# Computational notebook: a minibinder against a DUF192 domain-containing protein

The target was a DUF192 domain-containing protein from Paracoccus, and the sequence used may be one domain of it. DUF stands for "domain of unknown function", a label for protein families first recognized by sequence alone.

Target sequence: MRGRIILGAWAVLAALVPPGARALDMACDPATAQIVTPEGKVINLAVEIADDFDERAHGLMGRKSLAPMSGMLFVYETPRPASFWMKNTLISLDMLFFDAAGVLRSVHPQARPLDLTPIAGAEPGDPHPERLLVLEIAGGEAARLGIGPGARLAHPAVPQDGAALPCR

The site was built mostly from loops. One stretch ran from R56 to K64, starting in a short helix and carrying several positive charges. A second ran from S83 to L90 and included the aromatic pair F84 and W85. The third, R112 to P118, was largely greasy, with P113, L114, L116 and P118, but also held the charged R112 and D115. Y76 and E136 lay at the edges.

The binder was a 64-residue minibinder with three helices and a loop-like tail at its end. It served as the first template.

Starting binder sequence: MDEFKEKAEKYEKLLNELVEAKFQGKFDEEKYEELRKVAEELIELDPDRFADYLQNKGRGLREE

The predicted pose of the binder on its target:
Amino acid sequence: MRGRIILGAWAVLAALVPPGARALDMACDPATAQIVTPEGKVINLAVEIADDFDERAHGLMGRKSLAPMSGMLFVYETPRPASFWMKNTLISLDMLFFDAAGVLRSVHPQARPLDLTPIAGAEPGDPHPERLLVLEIAGGEAARLGIGPGARLAHPAVPQDGAALPCR
Amino acid sequence: MDEFKEKAEKYEKLLNELVEAKFQGKFDEEKYEELRKVAEELIELDPDRFADYLQNKGRGLREE
């Protein structure tokens, strides 16, 4: 019975302070969005930042392509219901809607080029419809990478005090 | 005669009509398909010029 008490105590401490998070030594780099799925898969994406009105309004309009493992992270000043469209957008996109803790709440896959139908970041009646960040990646990439609701975003634009996945 | 300019004007007309219909709570699938076709024609004609054109029109809302 000797190792059971010691292993249980240390196993609990190790689970509460995962060594992988510290050992990753991920830089809190604005150009990198790290996504960790509920299953523990780690995905690093190269991102451009759209964090003011003009940048968000322009987004990926006119882009002819978007490389795999790349995207644009839209950042709002305060959480709000998000609604997006594909005006002047020539490439298919997946839209990933994150709350203020950096938790992925919904994915709109394969938004159609030039489609003006609004894409809401939350379904009607959602008790927590507010989104702080929206990540746009090439259409089909969310499915290919296994990214879905409950994934956590590590990025300096996520308020660190309440982040589900604090960046370093 | 500047074929790109003529098609870009058609693109803008279709886009404005679709935006107006959206504010009236309507979606015109036929006009959307026409817009997509004109966009494909503009890409085929001069993809770099069309990309620049759209970037200069980037004051459209990505959000409501």

In the starting model, the binder's helices 1 and 2 lay against the 112–118 stretch, helix 3 faced G62, K64 and L90, and the tail ran alongside W85. Every structure and binding effect below was computed, not measured; the effects are plausible, but they remain predictions.

Each candidate was made from the current template and compared with it.

## L to A at position 35, with L to P at position 61

Binder residue L35, on helix 2, made only slight contact with the target's L114. L61, in the tail, sat against the target's F53, and its backbone hydrogen-bonded to W85. This candidate shortened the first side chain to alanine and put proline at the second position.

Predicted binding was weaker, and the template stayed as it was. The model gave no reliable placement for either new residue, so there were no new contacts to read. Proline stiffens a backbone and lacks the backbone hydrogen other residues carry, which may have disturbed the tail. The two replacements came together, however, so the loss cannot be assigned to either.

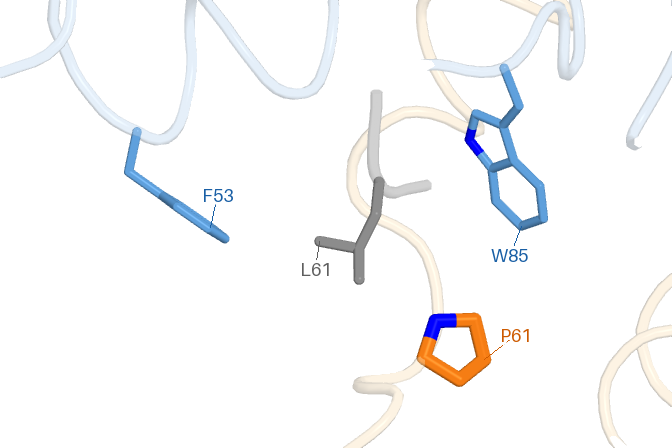
Close-up of L to P at position 61, laid onto the earlier design's pose, with the old side chain in gray, the new one in orange and the target's F53 and W85 in blue. Here and below, any dashes link polar atoms that lie close in one sampled model; some don't hold up in repeat predictions, and the text doesn't count them.

## L to S at position 61, with E to L at position 64

The same tail position, L61, was taken from leucine to serine. Alongside it, E64, the binder's last residue, became leucine. E64 had paired backbone to backbone with the target's S83 and rested on P118.

The pair was predicted to strengthen binding by a large margin, and this candidate became the new template. S61 kept its backbone hydrogen bond to W85 and now touched the target's A57 instead of F53. L64 kept the backbone pairing with S83 and spread over S83, F84, W85 and P118. Swapping a charged side chain for a greasy one beside aromatic rings and a proline probably helped, though the share owed to each replacement remained unknown.

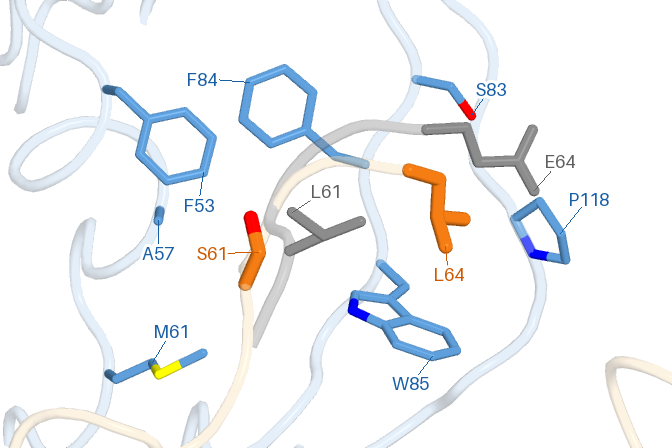
Close-up of E to L at position 64 and L to S at position 61, with the target's F53, A57, M61, S83, F84, W85 and P118.

## Y to I at position 32, with A to I at position 51

Y32, on helix 2, lay against the target's R112, L114 and D115, and its side chain hydrogen-bonded to the backbone of P113. A51, on helix 3, rested on the target's K64. Both became isoleucine.

Predicted binding was reduced severely, and the template was kept. I32 made only glancing contact with P113, L114 and D115, while I51 had moved its contact to G62. Isoleucine has no hydroxyl group and no ring, so the lost hydrogen bond and the thinner contact at position 32 offer a likely reason. The change at position 51 could also have contributed.

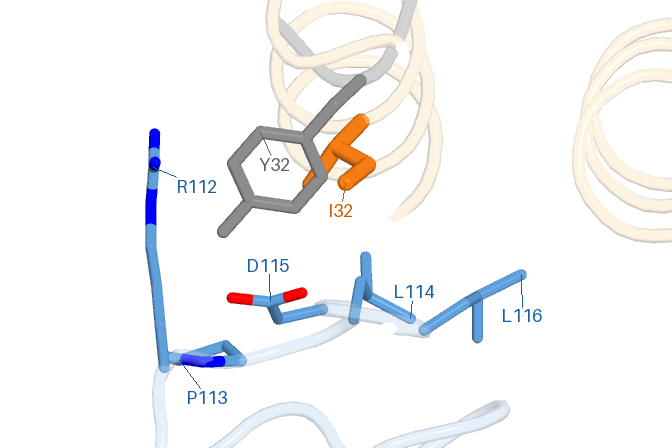
Close-up of Y to I at position 32, with the target's R112, P113, L114, D115 and L116.

## G to R at position 60, with L to F at position 64

G60, in the binder's tail, grazed the target's A57, M61 and K87. L64 covered S83, F84, W85 and P118 and held its backbone pairing with S83. Here the glycine became arginine and the leucine became phenylalanine.

The combination was predicted to be highly damaging, so the template did not change. R60 still only grazed the same three target residues, despite its much greater size. F64 kept the pairing with S83 but no longer touched F84, and neighboring E63 lost its contacts with R56 and F84. One possibility is that a bulky positive side chain was poorly suited to a spot near the target's K87, but the two replacements were not separated.

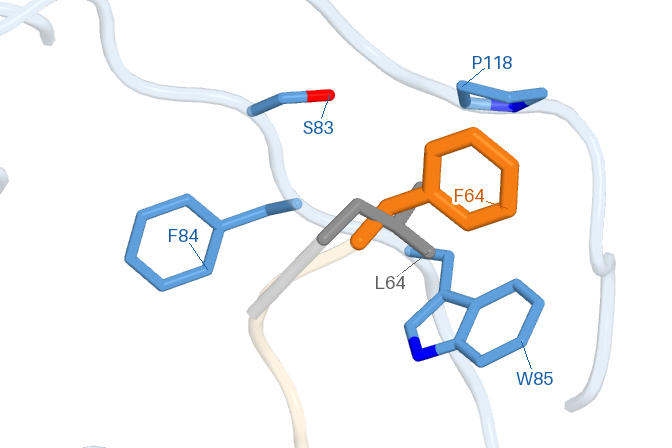
Close-up of L to F at position 64, with the target's S83, F84, W85 and P118.

## R to Y at position 36

R36, on helix 2, lay against the target's L114. This candidate replaced it with tyrosine and changed nothing else.

Predicted binding was much weaker, and the template held. Y36 rested on P113 instead of L114. Elsewhere, the binder's V19 picked up contact with L116, and the backbone of R59 hydrogen-bonded to K87. Nothing in these contacts accounts for so large a drop. Tyrosine does lack arginine's positive charge, but no charge pairing by R36 had been seen in the model.

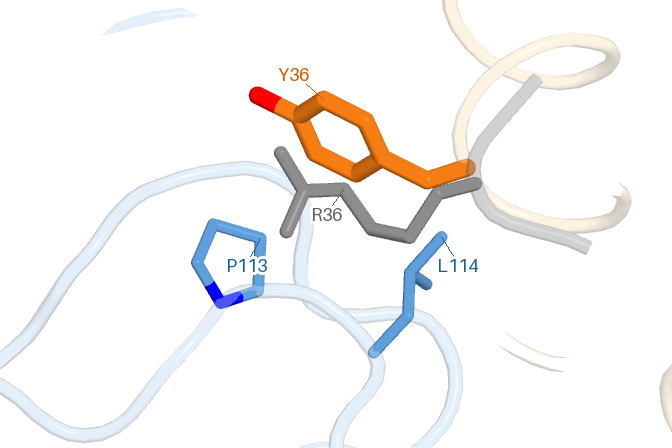
Close-up of R to Y at position 36, with the target's P113 and L114.

## K to I at position 22

K22, on helix 1, lay against the target's P118. The replacement was isoleucine, which exchanged a long charged side chain for a shorter, branched, greasy one.

Predicted binding was improved, and this candidate became the new template. I22 touched both L116 and P118, although the binder's L64 lost its contact with F84. A greasy side chain probably suits this greasy patch better than a charged one, which has to give up some of its water to sit there.

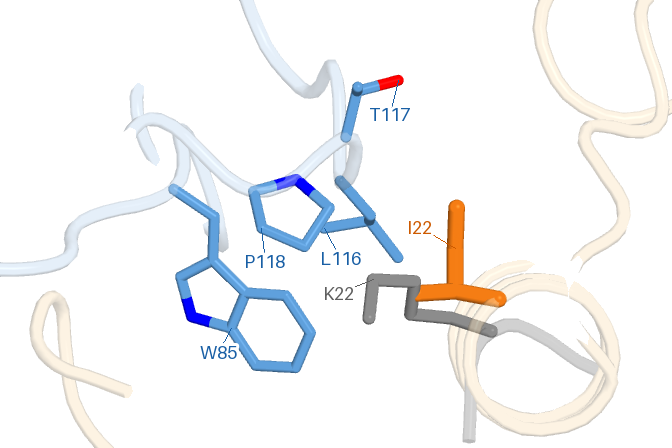
Close-up of K to I at position 22, with the target's W85, L116, T117 and P118.

## R to Y at position 36, on the template with I22

The same replacement at position 36 was tried again on the new template, in which R36 lay against both P113 and L114 of the target.

It was predicted to weaken binding, this time plainly rather than drastically, and the template was retained. Y36 made only light contact with P113 and L114. The thinner contact fits the loss here, but it does not explain the earlier result, where tyrosine had rested firmly on P113.

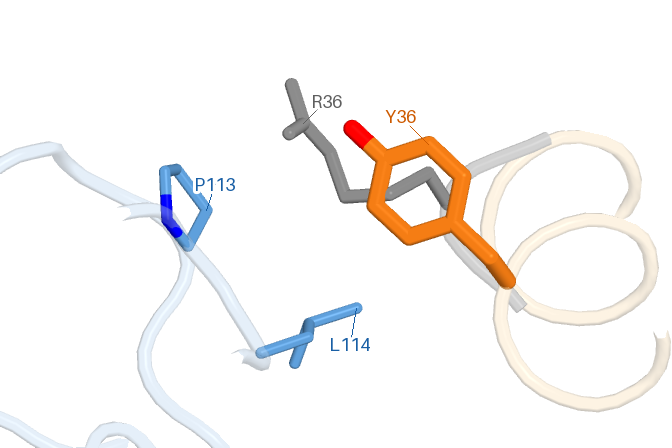
Close-up of R to Y at position 36 in the template with I22, with the target's P113 and L114.

## K to H at position 57, with L to V at position 64

K57, in the loop before the tail, had no lasting contact with the target. L64 lay against S83, W85 and P118 and kept its backbone pairing with S83. The candidate carried histidine at the first position and valine at the second.

Predicted binding was essentially unchanged, and the template stayed. H57 also found no lasting contact. V64 kept every contact L64 had made and added F84, while the binder's E63 lost its contact with R56. Valine is smaller than leucine but just as greasy in character, which may be why the tail's end tolerated it.

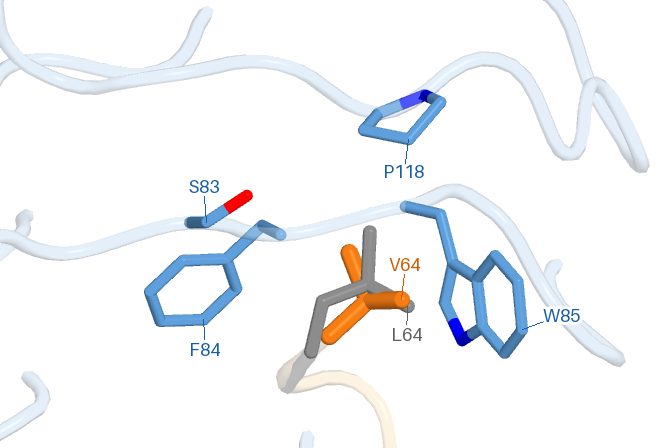
Close-up of L to V at position 64, from the candidate that also carried H57, with the target's S83, F84, W85 and P118.

## R to K at position 59

R59, in the binder's tail, reached the target through its backbone, which hydrogen-bonded to N88. Lysine took its place, keeping the positive charge.

The replacement was predicted to be tolerated, with no meaningful change, so the template was not updated. The backbone of K59 made the same hydrogen bond to N88. Since the contact did not involve the side chain, and the charge was preserved, a neutral result is unsurprising.

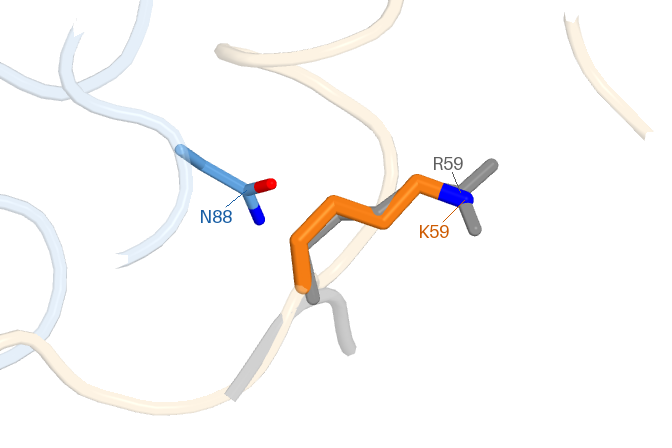
Close-up of R to K at position 59, with the target's N88.

## Y to I at position 11

Y11, on helix 1, joined two kinds of contact: its side chain hydrogen-bonded to the target's N88 and also lay against L114. Isoleucine replaced it.

This was predicted to diminish binding greatly, and the template remained in place. The model found no trustworthy position for I11, so its contacts cannot be described. Isoleucine could still offer a greasy surface, but it cannot form a side-chain hydrogen bond with N88, and that is the likeliest reason for the loss.

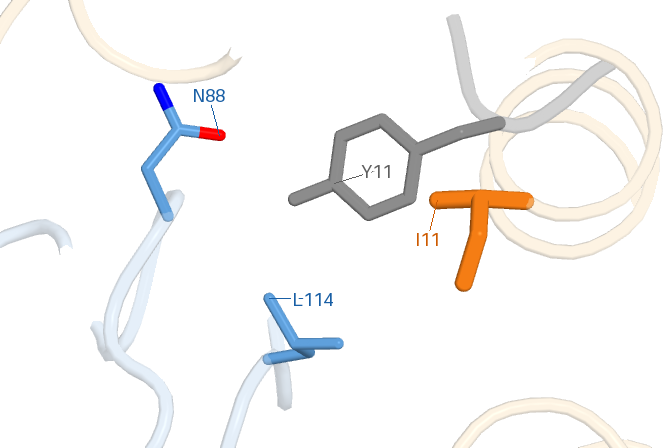
Close-up of Y to I at position 11, with the target's N88 and L114.

## K to R at position 26

K26 sat in the loop between the binder's first two helices and had no steady contact with the target. Arginine replaced it, one positive side chain for another.

Predicted binding was about the same, and the template was unchanged. R26 found no steady partner either. With the charge kept and the target out of reach, there was little at the interface to alter.

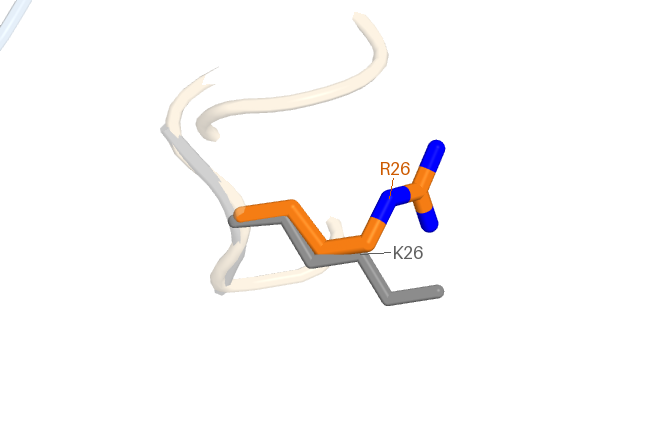
Close-up of K to R at position 26, where no target residue is close enough to be drawn.

## R to Y at position 36, with L to V at position 64

Two replacements seen before were now combined. R36 lay against the target's P113 and L114; L64 lay against S83, W85 and P118, with its backbone paired to S83.

The combination was predicted to weaken binding, and the template was kept. Y36 looked well engaged: it touched R112 and L114, and its side chain hydrogen-bonded to R112 and to the backbone of P113. V64 again added F84. Yet Y11 lost L114, I22 lost P118 and Y32 lost R112. Perhaps Y36 gained its contacts at its neighbors' expense, though that would not account for the earlier losses with this tyrosine.

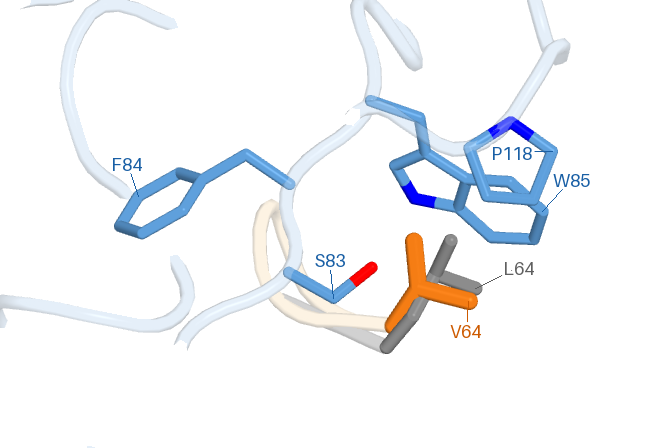
Close-up of L to V at position 64, from the candidate that also carried Y36, with the target's S83, F84, W85 and P118.

## L to V at position 64

This candidate isolated the tail replacement. L64 had the same contacts as before, with S83, W85 and P118, plus the backbone pairing with S83.

Predicted binding was about level with the template, which stayed as it was. V64 kept the pairing, touched F84 as well, and again cost E63 its contact with R56. Both side chains are greasy, and that shared character seems to matter more here than the small difference in size.

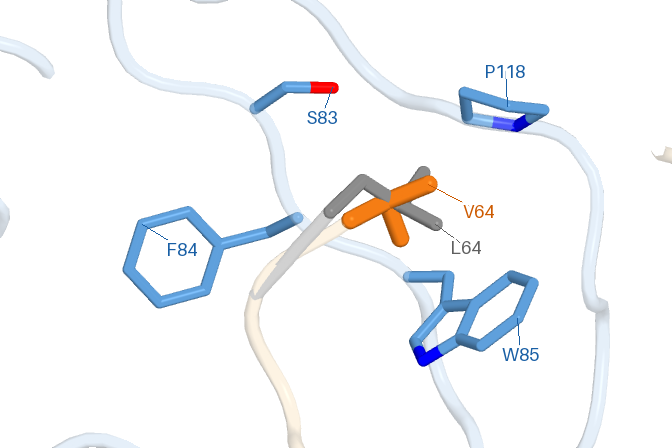
Close-up of L to V at position 64 as a single replacement, with the target's S83, F84, W85 and P118.

## L to M at position 35

L35, on helix 2, now rested firmly on the target's L114. Methionine, also greasy but longer and more flexible, was put in its place.

The replacement was predicted to be tolerated, giving no clear gain or loss, and the template remained. M35 brushed L114 and L116. Around it, L18 gained L116, V19 gained K87 and I22 moved from P118 to W85, while Y11 lost L114 and Y32 lost R112. These gains and losses may roughly have offset one another.

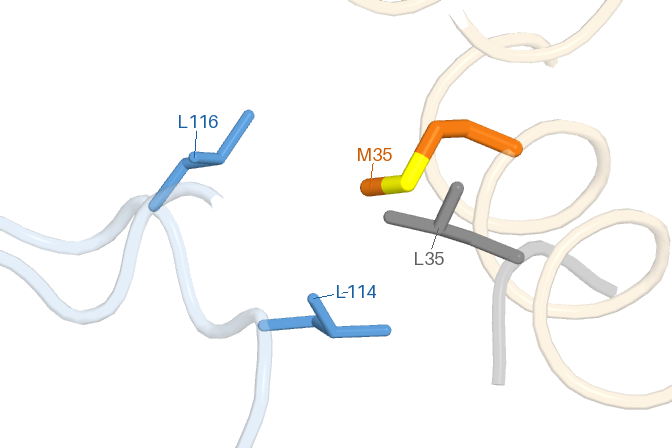
Close-up of L to M at position 35, with the target's L114 and L116.

## N to D at position 16, with L to M at position 35

N16, on helix 1, had no steady target contact, and L35 lay against L114. Aspartate replaced the asparagine, adding a negative charge, and methionine again replaced the leucine.

Predicted binding was again unchanged within any useful margin, so the template stood. D16 gained no steady contact, and M35 touched L114 and L116 only lightly, much as before. The added charge probably sat too far from the target to matter.

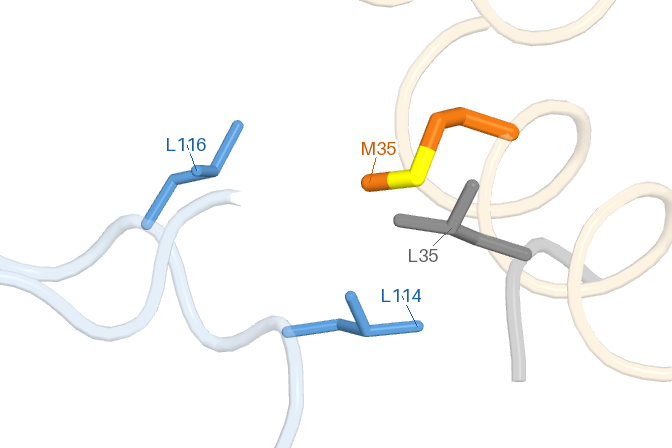
Close-up of L to M at position 35, from the candidate that also carried D16, with the target's L114 and L116.

## G to A at position 58

G58, in the loop leading into the tail, made no steady contact with the target. Alanine added a single methyl group.

The effect on predicted binding was negligible, and the template did not change. A58 brushed N88, while the backbone hydrogen bond from R59 to N88 disappeared. The contacts do not show what made up for that bond, if it contributed much at all.

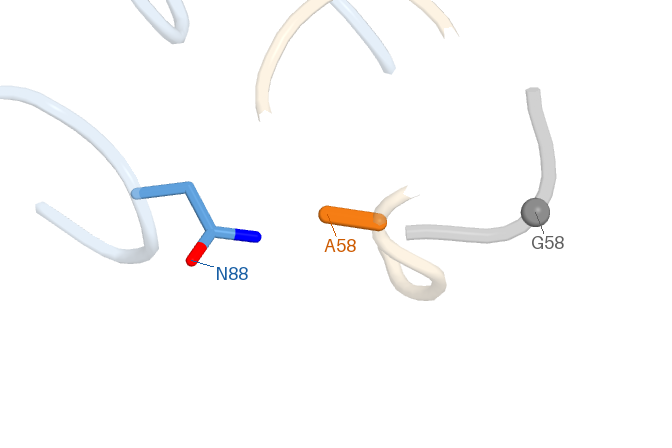
Close-up of G to A at position 58, with the old binder laid onto the new pose and the target's N88 shown.

## A to G at position 21

A21 was a helix 1 residue with no steady target contact. Glycine replaced it, removing its small side chain.

Predicted binding held steady, and the template was retained. G21 touched nothing on the target, and the only loss noted was Q55's contact with H58. Glycine tends to loosen helices, but no cost of that kind showed in the prediction.

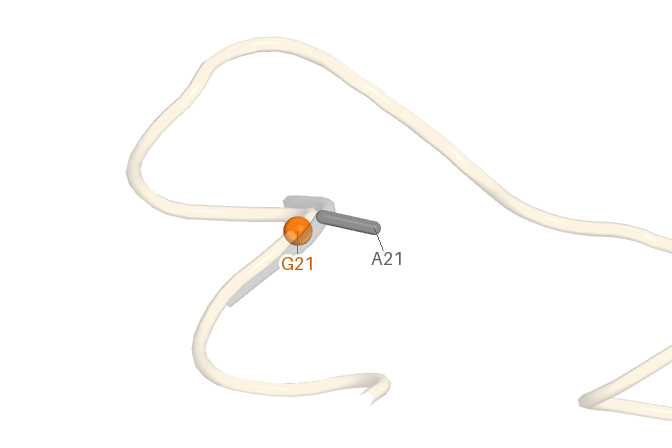
Close-up of A to G at position 21, where no target residue is close enough to be drawn.

## Y to H at position 32

Y32 still lay against the target's R112, L114 and D115, with its side chain hydrogen-bonded to the backbone of P113. Histidine replaced it, this time with no second replacement.

Predicted binding was weaker, and the template stood. H32 kept D115 and took up L116, and its side chain hydrogen-bonded to the backbone of L116. L35 lost L114, R36 lost P113 and now sat near the like-charged R112, and Q55 lost H58. Histidine is a smaller, more polar ring, and it did not reproduce tyrosine's contacts with R112 and L114, which probably explains the drop.

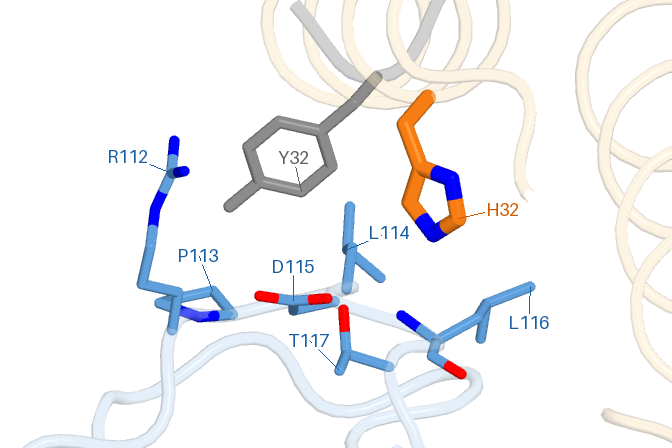
Close-up of Y to H at position 32, with the target's R112, P113, L114, D115, L116 and T117.

## The final template

The best design overall was the template carrying I22, S61 and L64. Its predicted binding was far stronger than the starting binder's, and its modelled interface was confident.

Final binder sequence: MDEFKEKAEKYEKLLNELVEAIFQGKFDEEKYEELRKVAEELIELDPDRFADYLQNKGRGSREL

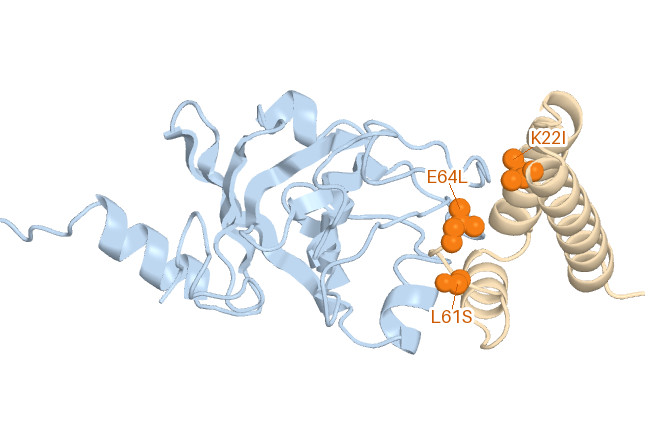
The whole final complex, with the target in pale blue, the binder in pale orange and the side chains that differ from the start shown as orange spheres.

## What this target wants from a binder

The predictions favor tyrosine at binder positions 11 and 32, where a ring and a side-chain hydrogen bond work together. Y11 served N88 and L114; Y32 served R112, L114, D115 and the backbone of P113. Isoleucine at 11 was predicted to be strongly damaging. At 32, histidine alone was worse, and isoleucine was far worse alongside a second change.

Greasy side chains are favored where helix 1 and the tail meet the target's W85, L116 and P118. Isoleucine at 22 improved on lysine by itself. At 64, leucine arrived in the strongest step, but together with S61, so its own share is unknown; valine did equally well there, while phenylalanine was tested only beside R60, in a candidate that fared badly. At 35, leucine and methionine were equivalent, and alanine appeared only in a weaker pair.

The predictions also favor keeping arginine at 36, since tyrosine lowered predicted binding every time, for reasons the contacts do not settle. Serine at 61 is a reasonable choice, with its backbone bonded to W85, whereas proline there is a risk that was never tested alone.

The final model also leaned on residues that were never varied: D48 in a salt bridge with K64, F50 and L54 against L90, R62 in a salt bridge with E136, and E63 in one with R56. The sensible course is to leave these alone until they are tested. Positions 16, 21, 26, 57, 58 and 59 accepted the modest changes tried, so they offer room for other needs, but those changes brought no clear predicted gain.